# Editing a helical minibinder against a bacterial peptidase

The target, a peptidase from an Alphaproteobacteria bacterium, or possibly one domain of it: MTAGRALRIASHHLARIGEEARIALPRECCGLLLGRETIDGWQVTELVTSPNVAPADRHDRFEIDPQILIAVQKRLRREGGAMIGIYHSHPNGRATPSDTDLAQAWQIGKIWVIAALSADAPLSLGAFLRTDTAFAPVPVIAEGTG

The starting binder, 68 residues long: SEERVRILIRLQKQLEAALGSDRGLREARAIADEIESRGAPSWSPAMRALYRTVKKFVPVFERLEAQQ

In silico complex, binder last:
């Protein structure tokens, strides 16, 4: 159960996801969320941008570059830390997981952040925990720069 | 079931370790073999996604080893 737990992420990281989503249009952007899991939820500490290696003419899907995943896991093994999830964007303006997202999400316990940006919708963000059967919504707490 | 989730989480952790390992190809193949031994009709959607992911990484590891 995710009751009471939230994803904490700095406002500048949210802004960076939004900018990456805008630049990638009409394609999806994507990348990794590094951070830590705590009693209160999840704290993002770093974003790692990935090229979207899905076919260039597909605007309804993303694929994280496998070499980015390998490099990050090698770094985490060496230096500590955790990959707590991924982010990607939906050019169709919907900040909820698609059927394709559900079909490709293999990691139980990871957070998915979805940035929805299209000509017809203002930027919106959703966060979701991958459970064994579904994506469960998770509140997002944007933390200021101070 | 609880047992199915426990097995899936173990295999997830094994793939994560393989991605950071010098022996990633051998480890990725072992994960694929274990999933295959359980038979596809028994796979949950998350297990199917894990299997597809492992199969994507096998050729990536093959290229990396060929470069060494």
């Amino acid at each position: 159960m995710t009751a009471g737990r939230a994803l904490r992420i700095a406002s500048h990281h949210l802004a960076r996801i939004g900018e990456e989503a805008r630049i990638a249009l009409p394609r999806e952007c994507c990348g990794l969320l590094l951070g830590r899991e705590t009693i209160d939820g999840w704290q993002v500490t770093e974003l790692v941008t990935s090229p979207n290696v899905a076919p260039a003419d597909r605007h309804d899907r993303f694929e994280i570059d496998p070499q980015i995943l390998i490099a990050v896991q090698k770094r985490l093994r060496r230096e500590g830390g955790a990959m707590i999830g991924i982010y990607h964007s939906h050019p169709n303006g919907r900040a909820t997981p698609s059927d394709t997202d559900l079909a490709q999400a293999w990691q139980i316990g990871k957070i998915w952040v979805i940035a929805a940006l299209s000509a017809d919708a203002p930027l919106s963000l959703g966060a979701f925990l991958r459970t064994d059967t579904a994506f469960a919504p998770v509140p997002v707490i944007a933390e200021g720069t101070g | 079931s609880e047992e199915r989730v426990r097995i899936l989480i173990r295999l997830q952790k094994q793939l994560e370790a393989a991605l950071g390992s010098d022996r990633g190809l051998r480890e990725a193949r072992a994960i694929a073999d274990e999933i295959e031994s359980r038979g596809a009709p028994s796979w949950s959607p998350a297990m199917r996604a894990l299997y597809r992911t492992v199969k994507k990484f096998v050729p990536v590891f093959e290229r990396l080893e060929a470069q060494q």

The site on the target includes a helical face bearing Pro66, Leu69, Ile70, Gln73, Lys74 and Arg77, and a stretch from Leu102 to Lys110 that contains Trp106 and Ile108. Glu63 and Asp132 lie in loops. The binder meets this surface with its first and third helices.

All structures and binding outcomes here come from computer prediction, not measurement. Each variant edits the working design, the best binder so far, and is compared with it.

## The target's helical face

What happens with Ser21→Gly, in a binder loop, and Phe57→His, in the third helix? The variant ranks lower. Position 21 only grazes the target either way. Binder Phe57 lies against target Pro66, Leu69 and Ile70, whereas histidine loses Leu69, and the binder's hydrogen bonds to target Gln107 and Arg77 also go. A smaller, more polar ring may suit this nonpolar patch less well, though the edits cannot be separated.

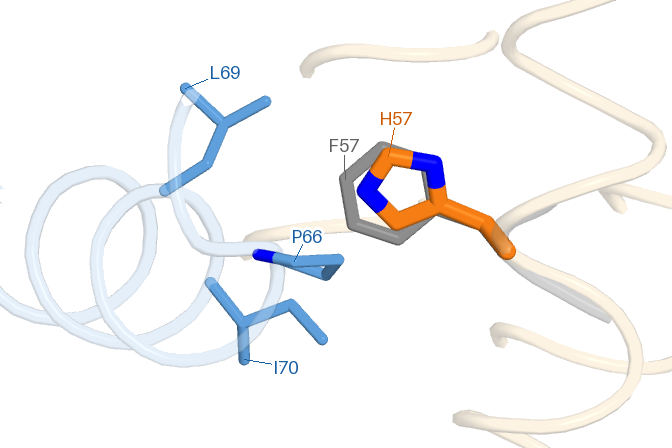
Phe57→His beside target Pro66, Leu69 and Ile70, with the old side chain gray, the new one orange and the target's residues blue. Dashes in these pictures mark polar contacts in a single prediction; the text follows the consensus of the predictions, so the two can differ.

And if Phe57→His is paired with Gln12→Met, in the first helix? The variant is far less likely to bind, by the model, which cannot place it with confidence. In the working design, binder Gln12 rests on target Trp106, Gln107 and Ile108 and hydrogen bonds to the Ile108 backbone. Methionine has no amide to make that bond, so both binding helices may lose an anchor at once.

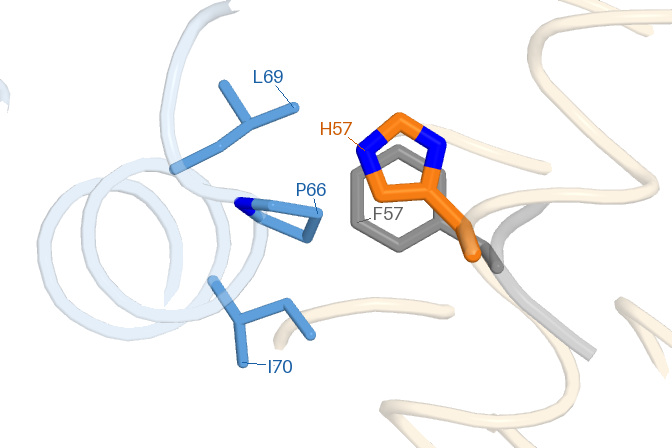
Phe57→His with target Pro66, Leu69 and Ile70.

How does the binder take Gly20→Glu, late in the first helix, with Val60→Leu in the third? The pair is predicted to weaken binding. Binder Glu20 settles against target Gln73 and Arg77, which glycine only brushes, but forms no salt bridge, and the backbone of binder Ala17 loses its hydrogen bond to Arg77. Leu60 meets target Pro66 just as valine does. Larger side chains bring no evident benefit here.

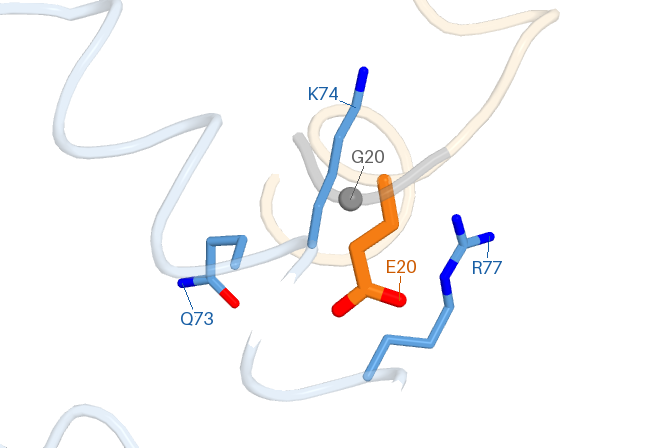
Gly20→Glu with target Gln73, Lys74 and Arg77.

What about Phe61→Glu alone, in the third helix? This edit is predicted to destabilize the complex severely. Binder Phe61 covers target Ile70, while glutamate finds no lasting partner. New contacts elsewhere, including a hydrogen bond from binder Ser44 to target Asp132, do not compensate. A charged group is probably a poor neighbor for isoleucine's hydrocarbon side chain.

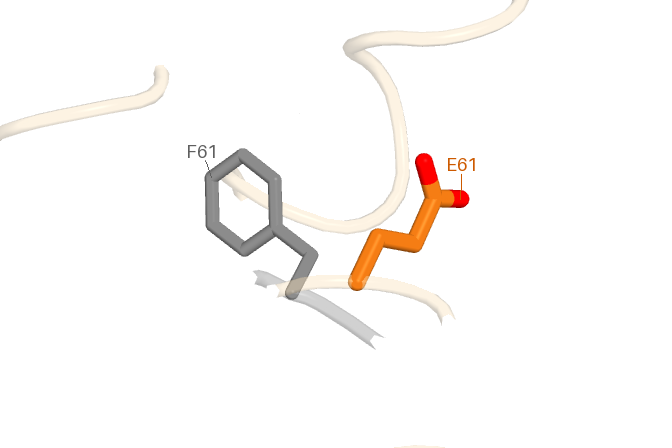
Phe61→Glu, with the old binder laid onto the new pose and no target residue near enough to draw.

## Along the two binding helices

How do Ile9→Leu and Gly20→Ala fare together in the first helix? They are predicted to strengthen binding, and the variant becomes the working design. Binder Leu9 reaches target Ile108, where isoleucine has no steady contact. Ala20 nestles against target Gln73, Lys74 and Arg77, and its backbone takes over from binder Ala17 in hydrogen bonding to Arg77. Alanine also favors a helix more than glycine does. Either edit could account for the gain, which survives the loss of binder Glu16's hydrogen bond to target Gln107.

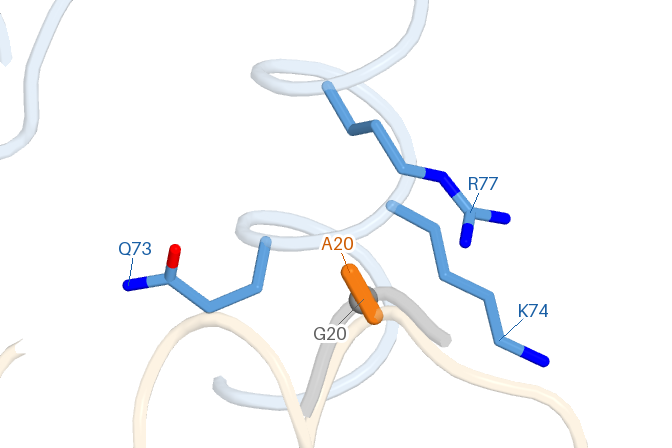
Gly20→Ala with target Gln73, Lys74 and Arg77.

Does Pro59→Lys, within the third helix, make a difference? The variant ranks higher and is carried forward. Neither residue has a steady contact with the target. Nearby, binder Lys56 and Phe61 settle onto target Pro66 and Ile70, while binder Pro45 and Ala46 let go of target Thr133 and Asp132. Proline interrupts a helix's backbone hydrogen bonding, so replacing it may help this helix present its binding face.

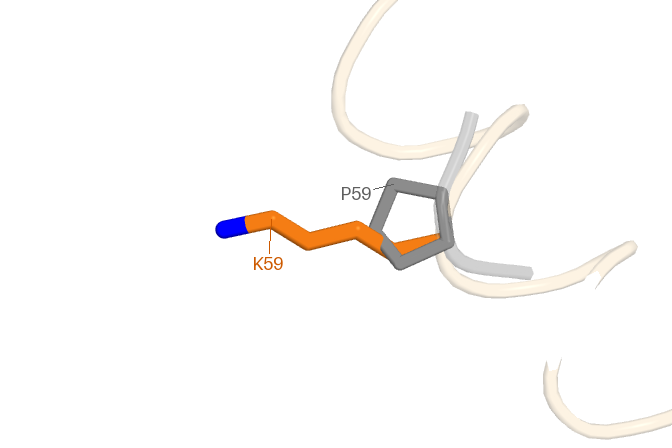
Pro59→Lys, with no target residue close enough to draw.

What comes of Leu19→Thr in the first helix and Phe57→Tyr in the third? Predicted binding weakens sharply. The partners hardly change: binder position 19 still touches target Ile70 and Gln73, and position 57 still touches Pro66, Leu69 and Ile70. The contacts therefore do not explain the drop. Each edit brings a hydroxyl toward nonpolar surface, which could be costly if it sheds water without finding a hydrogen bond.

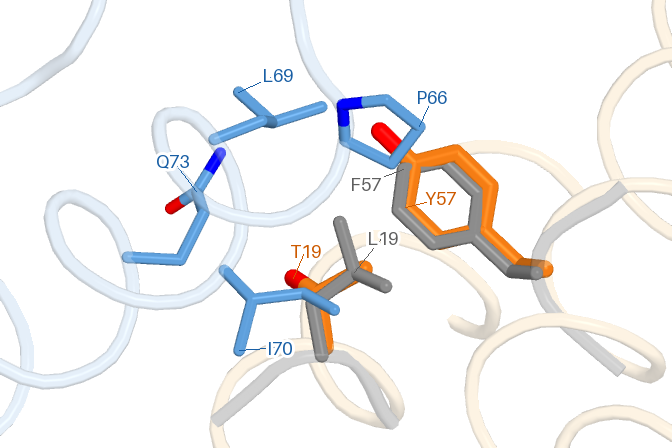
Phe57→Tyr and Leu19→Thr with target Pro66, Leu69, Ile70 and Gln73.

How do Gln12→Met and Phe57→His behave in the present working design? Once more the variant ranks far lower, with no reliable placement on the target. The edits adopted since their first appearance do not make up for replacing both binder Gln12, with its bond to the target's Ile108 backbone, and binder Phe57.

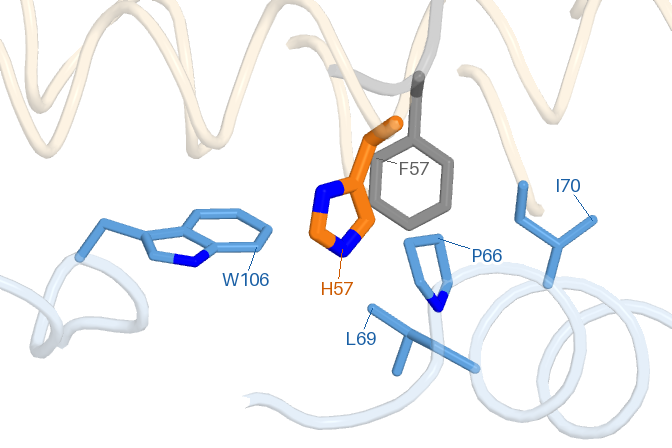
Phe57→His with target Pro66, Leu69, Ile70 and Trp106.

## Around the edges of the site

Does Arg38→Leu, in the binder's second helix, matter? The ranking is essentially unchanged, and the edit is not kept. Neither side chain engages the target steadily, and binder Lys56 slips off target Pro66 at no apparent cost.

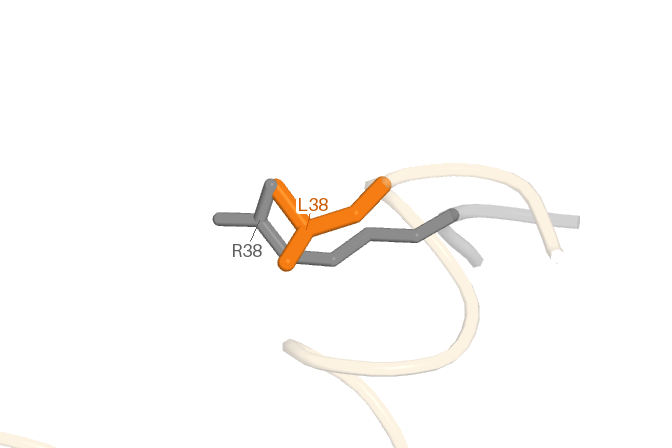
Arg38→Leu, with no target residue close enough to draw.

What if Val5→Ile, early in the first helix, accompanies Phe61→Trp? The variant is less likely to bind, by the model. Binder position 5 stays on target Asp132 and position 61 on target Ile70, while binder Glu16 trades contact with target Gln73 for a hydrogen bond to Gln107. The larger side chains reach nothing new, but the contacts give no clear reason for the decline.

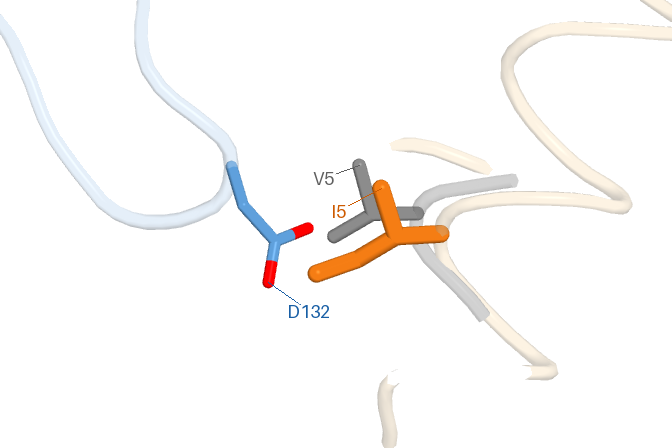
Val5→Ile with target Asp132.

What does Arg52→Phe do in the third helix? Predicted binding stays about level, so the working design stands. Binder Arg52 hydrogen bonds to the backbone of target Ala103, and phenylalanine gives this up without finding another partner. The bond seems to contribute little, perhaps because water can readily replace it.

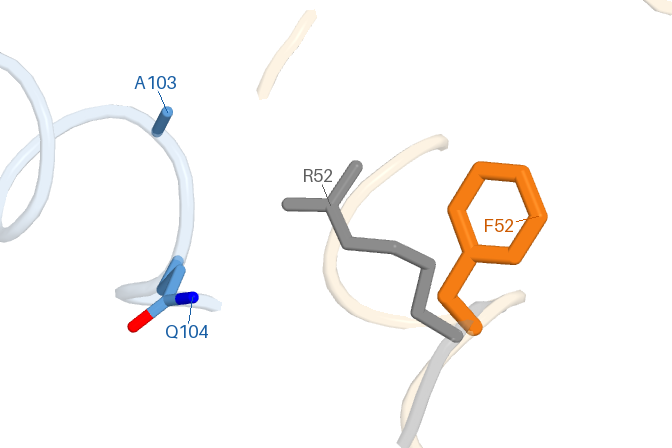
Arg52→Phe with target Ala103 and Gln104.

## From target Ile70 across to Trp106

How does Leu19→Ser fare alongside Phe57→Tyr? The pair is predicted to destabilize the complex greatly. Both binder positions keep their partners, and binder Lys56 and Val60 even add packing against target Glu63 and Ile70. As with threonine at 19, the surface around target Ile70 may be poorly served by polar groups. Since Tyr57 appears in both variants, it could be responsible for much of either loss.

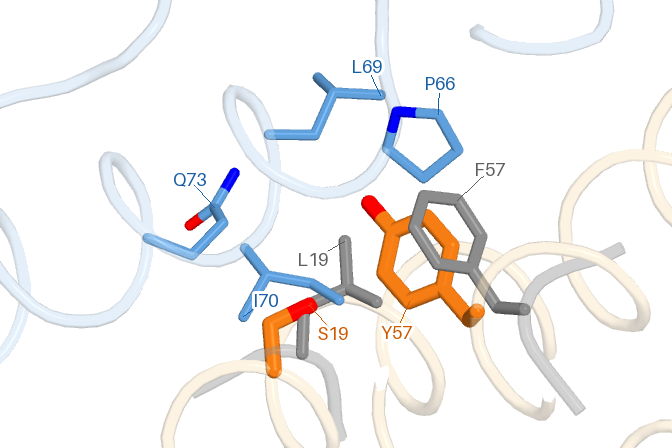
Leu19→Ser and Phe57→Tyr with target Pro66, Leu69, Ile70 and Gln73.

What follows from Gln12→His and Ala20→Ser, both in the first helix? This variant ranks far lower. Binder Ser20 keeps alanine's contacts and adds a side-chain hydrogen bond to target Arg77. His12 stays on target Trp106 and Gln107 and reaches Lys110, but loses the bond to the Ile108 backbone. That loss is a plausible cause, in keeping with the methionine variants, although position 12 is never edited alone.

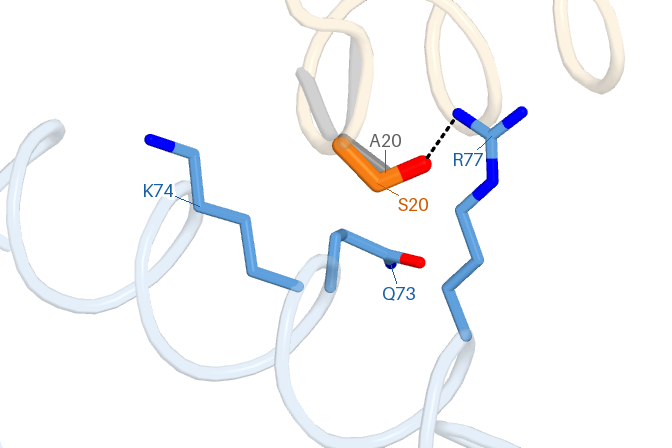
Ala20→Ser with target Gln73, Lys74 and Arg77.

And Leu8→His in the first helix, with Pro45→Ile early in the third? Together they are predicted to stabilize the complex, and both enter the working design. Binder His8 preserves leucine's packing on target Ile108 and adds a hydrogen bond to the backbone of target Trp106. Ile45 gives a previously idle position a nonpolar partner, target Leu102. Binder Glu16 shifts toward target Trp106 and Gln107, giving up its salt bridge with Lys110. Both edits look chemically well matched, and neither can take sole credit.

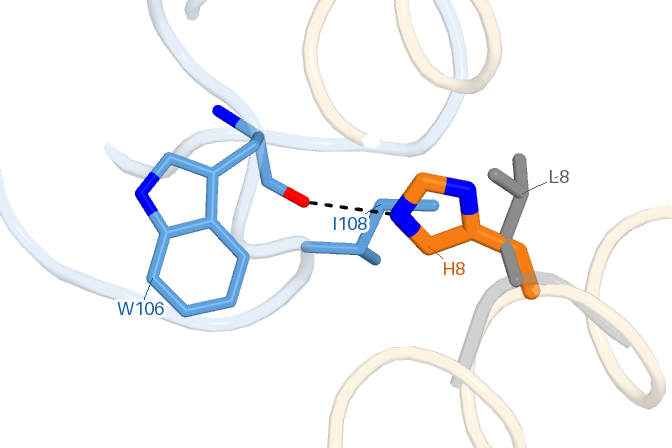
Leu8→His with target Trp106 and Ile108.

How does the third helix respond to Arg52→Tyr with Phe61→Leu? The variant is about as likely to bind, by the model, and is set aside. Binder position 52 again loses its bond to target Ala103, and Leu61 only grazes target Ile70. Set beside the glutamate result, this suggests that nonpolar character at 61 matters more than an aromatic ring.

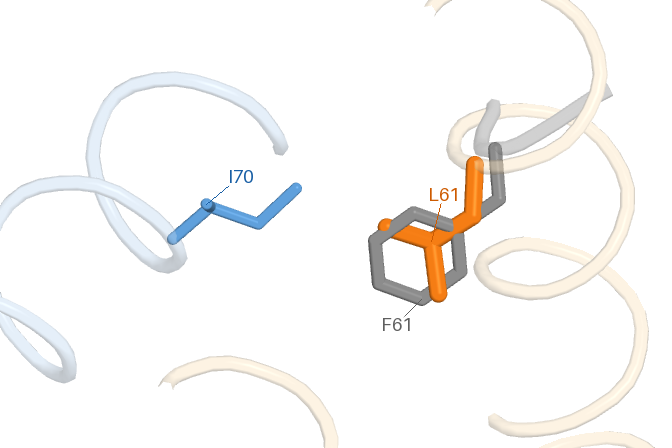
Phe61→Leu with target Ile70.

What about Glu16→Ser and Leu19→Ile, a turn apart in the first helix? They are predicted to weaken binding. Binder Ser16 is apparently too short to keep glutamate's hydrogen bond to target Gln107, and Ile19 exchanges target Gln73 for Trp106. The binder shifts on the site, and its His8 loses hold of target Trp106 and Ile108. A new salt bridge between binder Lys13 and target Asp132 does not recover the loss.

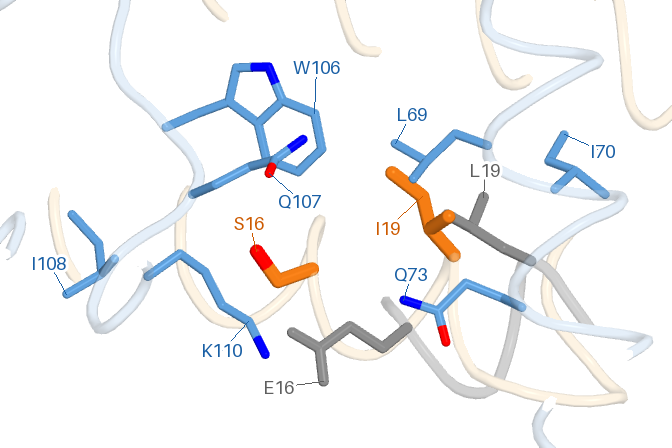
Leu19→Ile and Glu16→Ser with target Leu69, Ile70, Gln73, Trp106, Gln107, Ile108 and Lys110.

What do Leu15→Phe and Ala20→Pro do to the same helix? The variant ranks about the same and is not adopted. Binder Phe15 lies on target Trp106 as leucine does. Pro20 keeps alanine's partners and makes a backbone hydrogen bond to target Arg77, while binder Leu19 loses target Ile70. Both edits appear tolerated, unless their effects cancel.

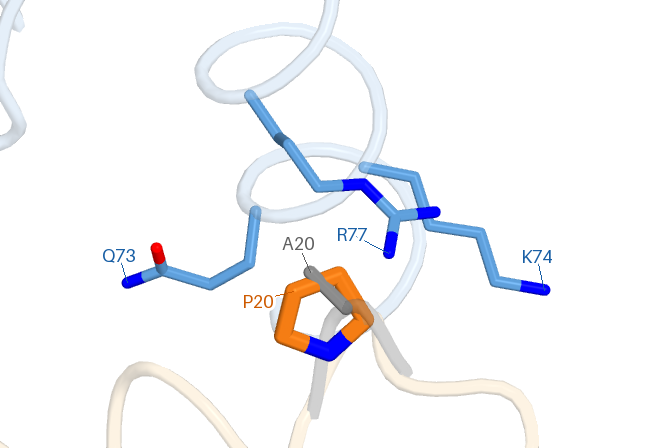
Ala20→Pro with target Gln73, Lys74 and Arg77.

## The interface as a whole

The best design carries Leu8→His, Ile9→Leu, Gly20→Ala, Pro45→Ile and Pro59→Lys. It ranks far higher than the starting binder, and its interface is predicted with confidence.

Its sequence: SEERVRIHLRLQKQLEAALASDRGLREARAIADEIESRGAPSWSIAMRALYRTVKKFVKVFERLEAQQ

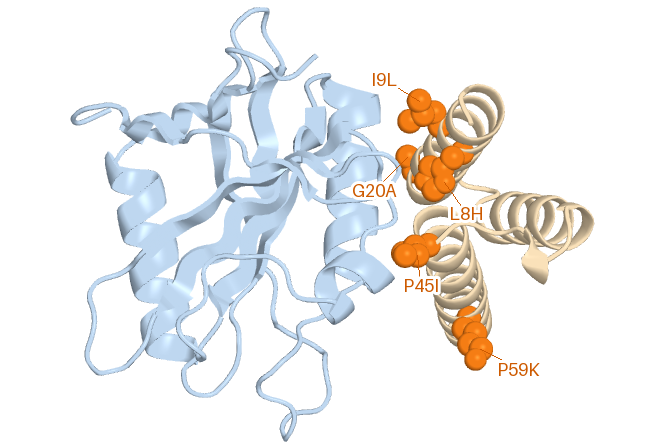
The final complex, with the target pale blue, the binder pale orange and side chains that differ from the start shown as orange spheres.

What does this target want from a binder? The predictions favor nonpolar cover for target Pro66, Leu69 and Ile70, supplied by binder Leu19, Phe57, Val60 and Phe61, with leucine apparently acceptable at 61. Around target Trp106 they favor packing from binder Leu15, Ala49, Leu50 and Thr53, extended by Leu9 on target Ile108 and Ile45 on target Leu102.

The favored polar residues have specific partners: binder Gln12 and His8 bond to the target's backbone at Ile108 and Trp106, and binder Glu16 reaches target Gln107. A compact residue such as alanine suits binder position 20, and lysine is preferred to proline at 59. Binder positions 38 and 52 appear permissive.

The predictions argue most directly against glutamate at binder position 61. On the evidence of paired edits, they also favor avoiding small polar residues at 19, histidine or tyrosine at 57, and replacements for Gln12 that give up its hydrogen bond to the target's backbone.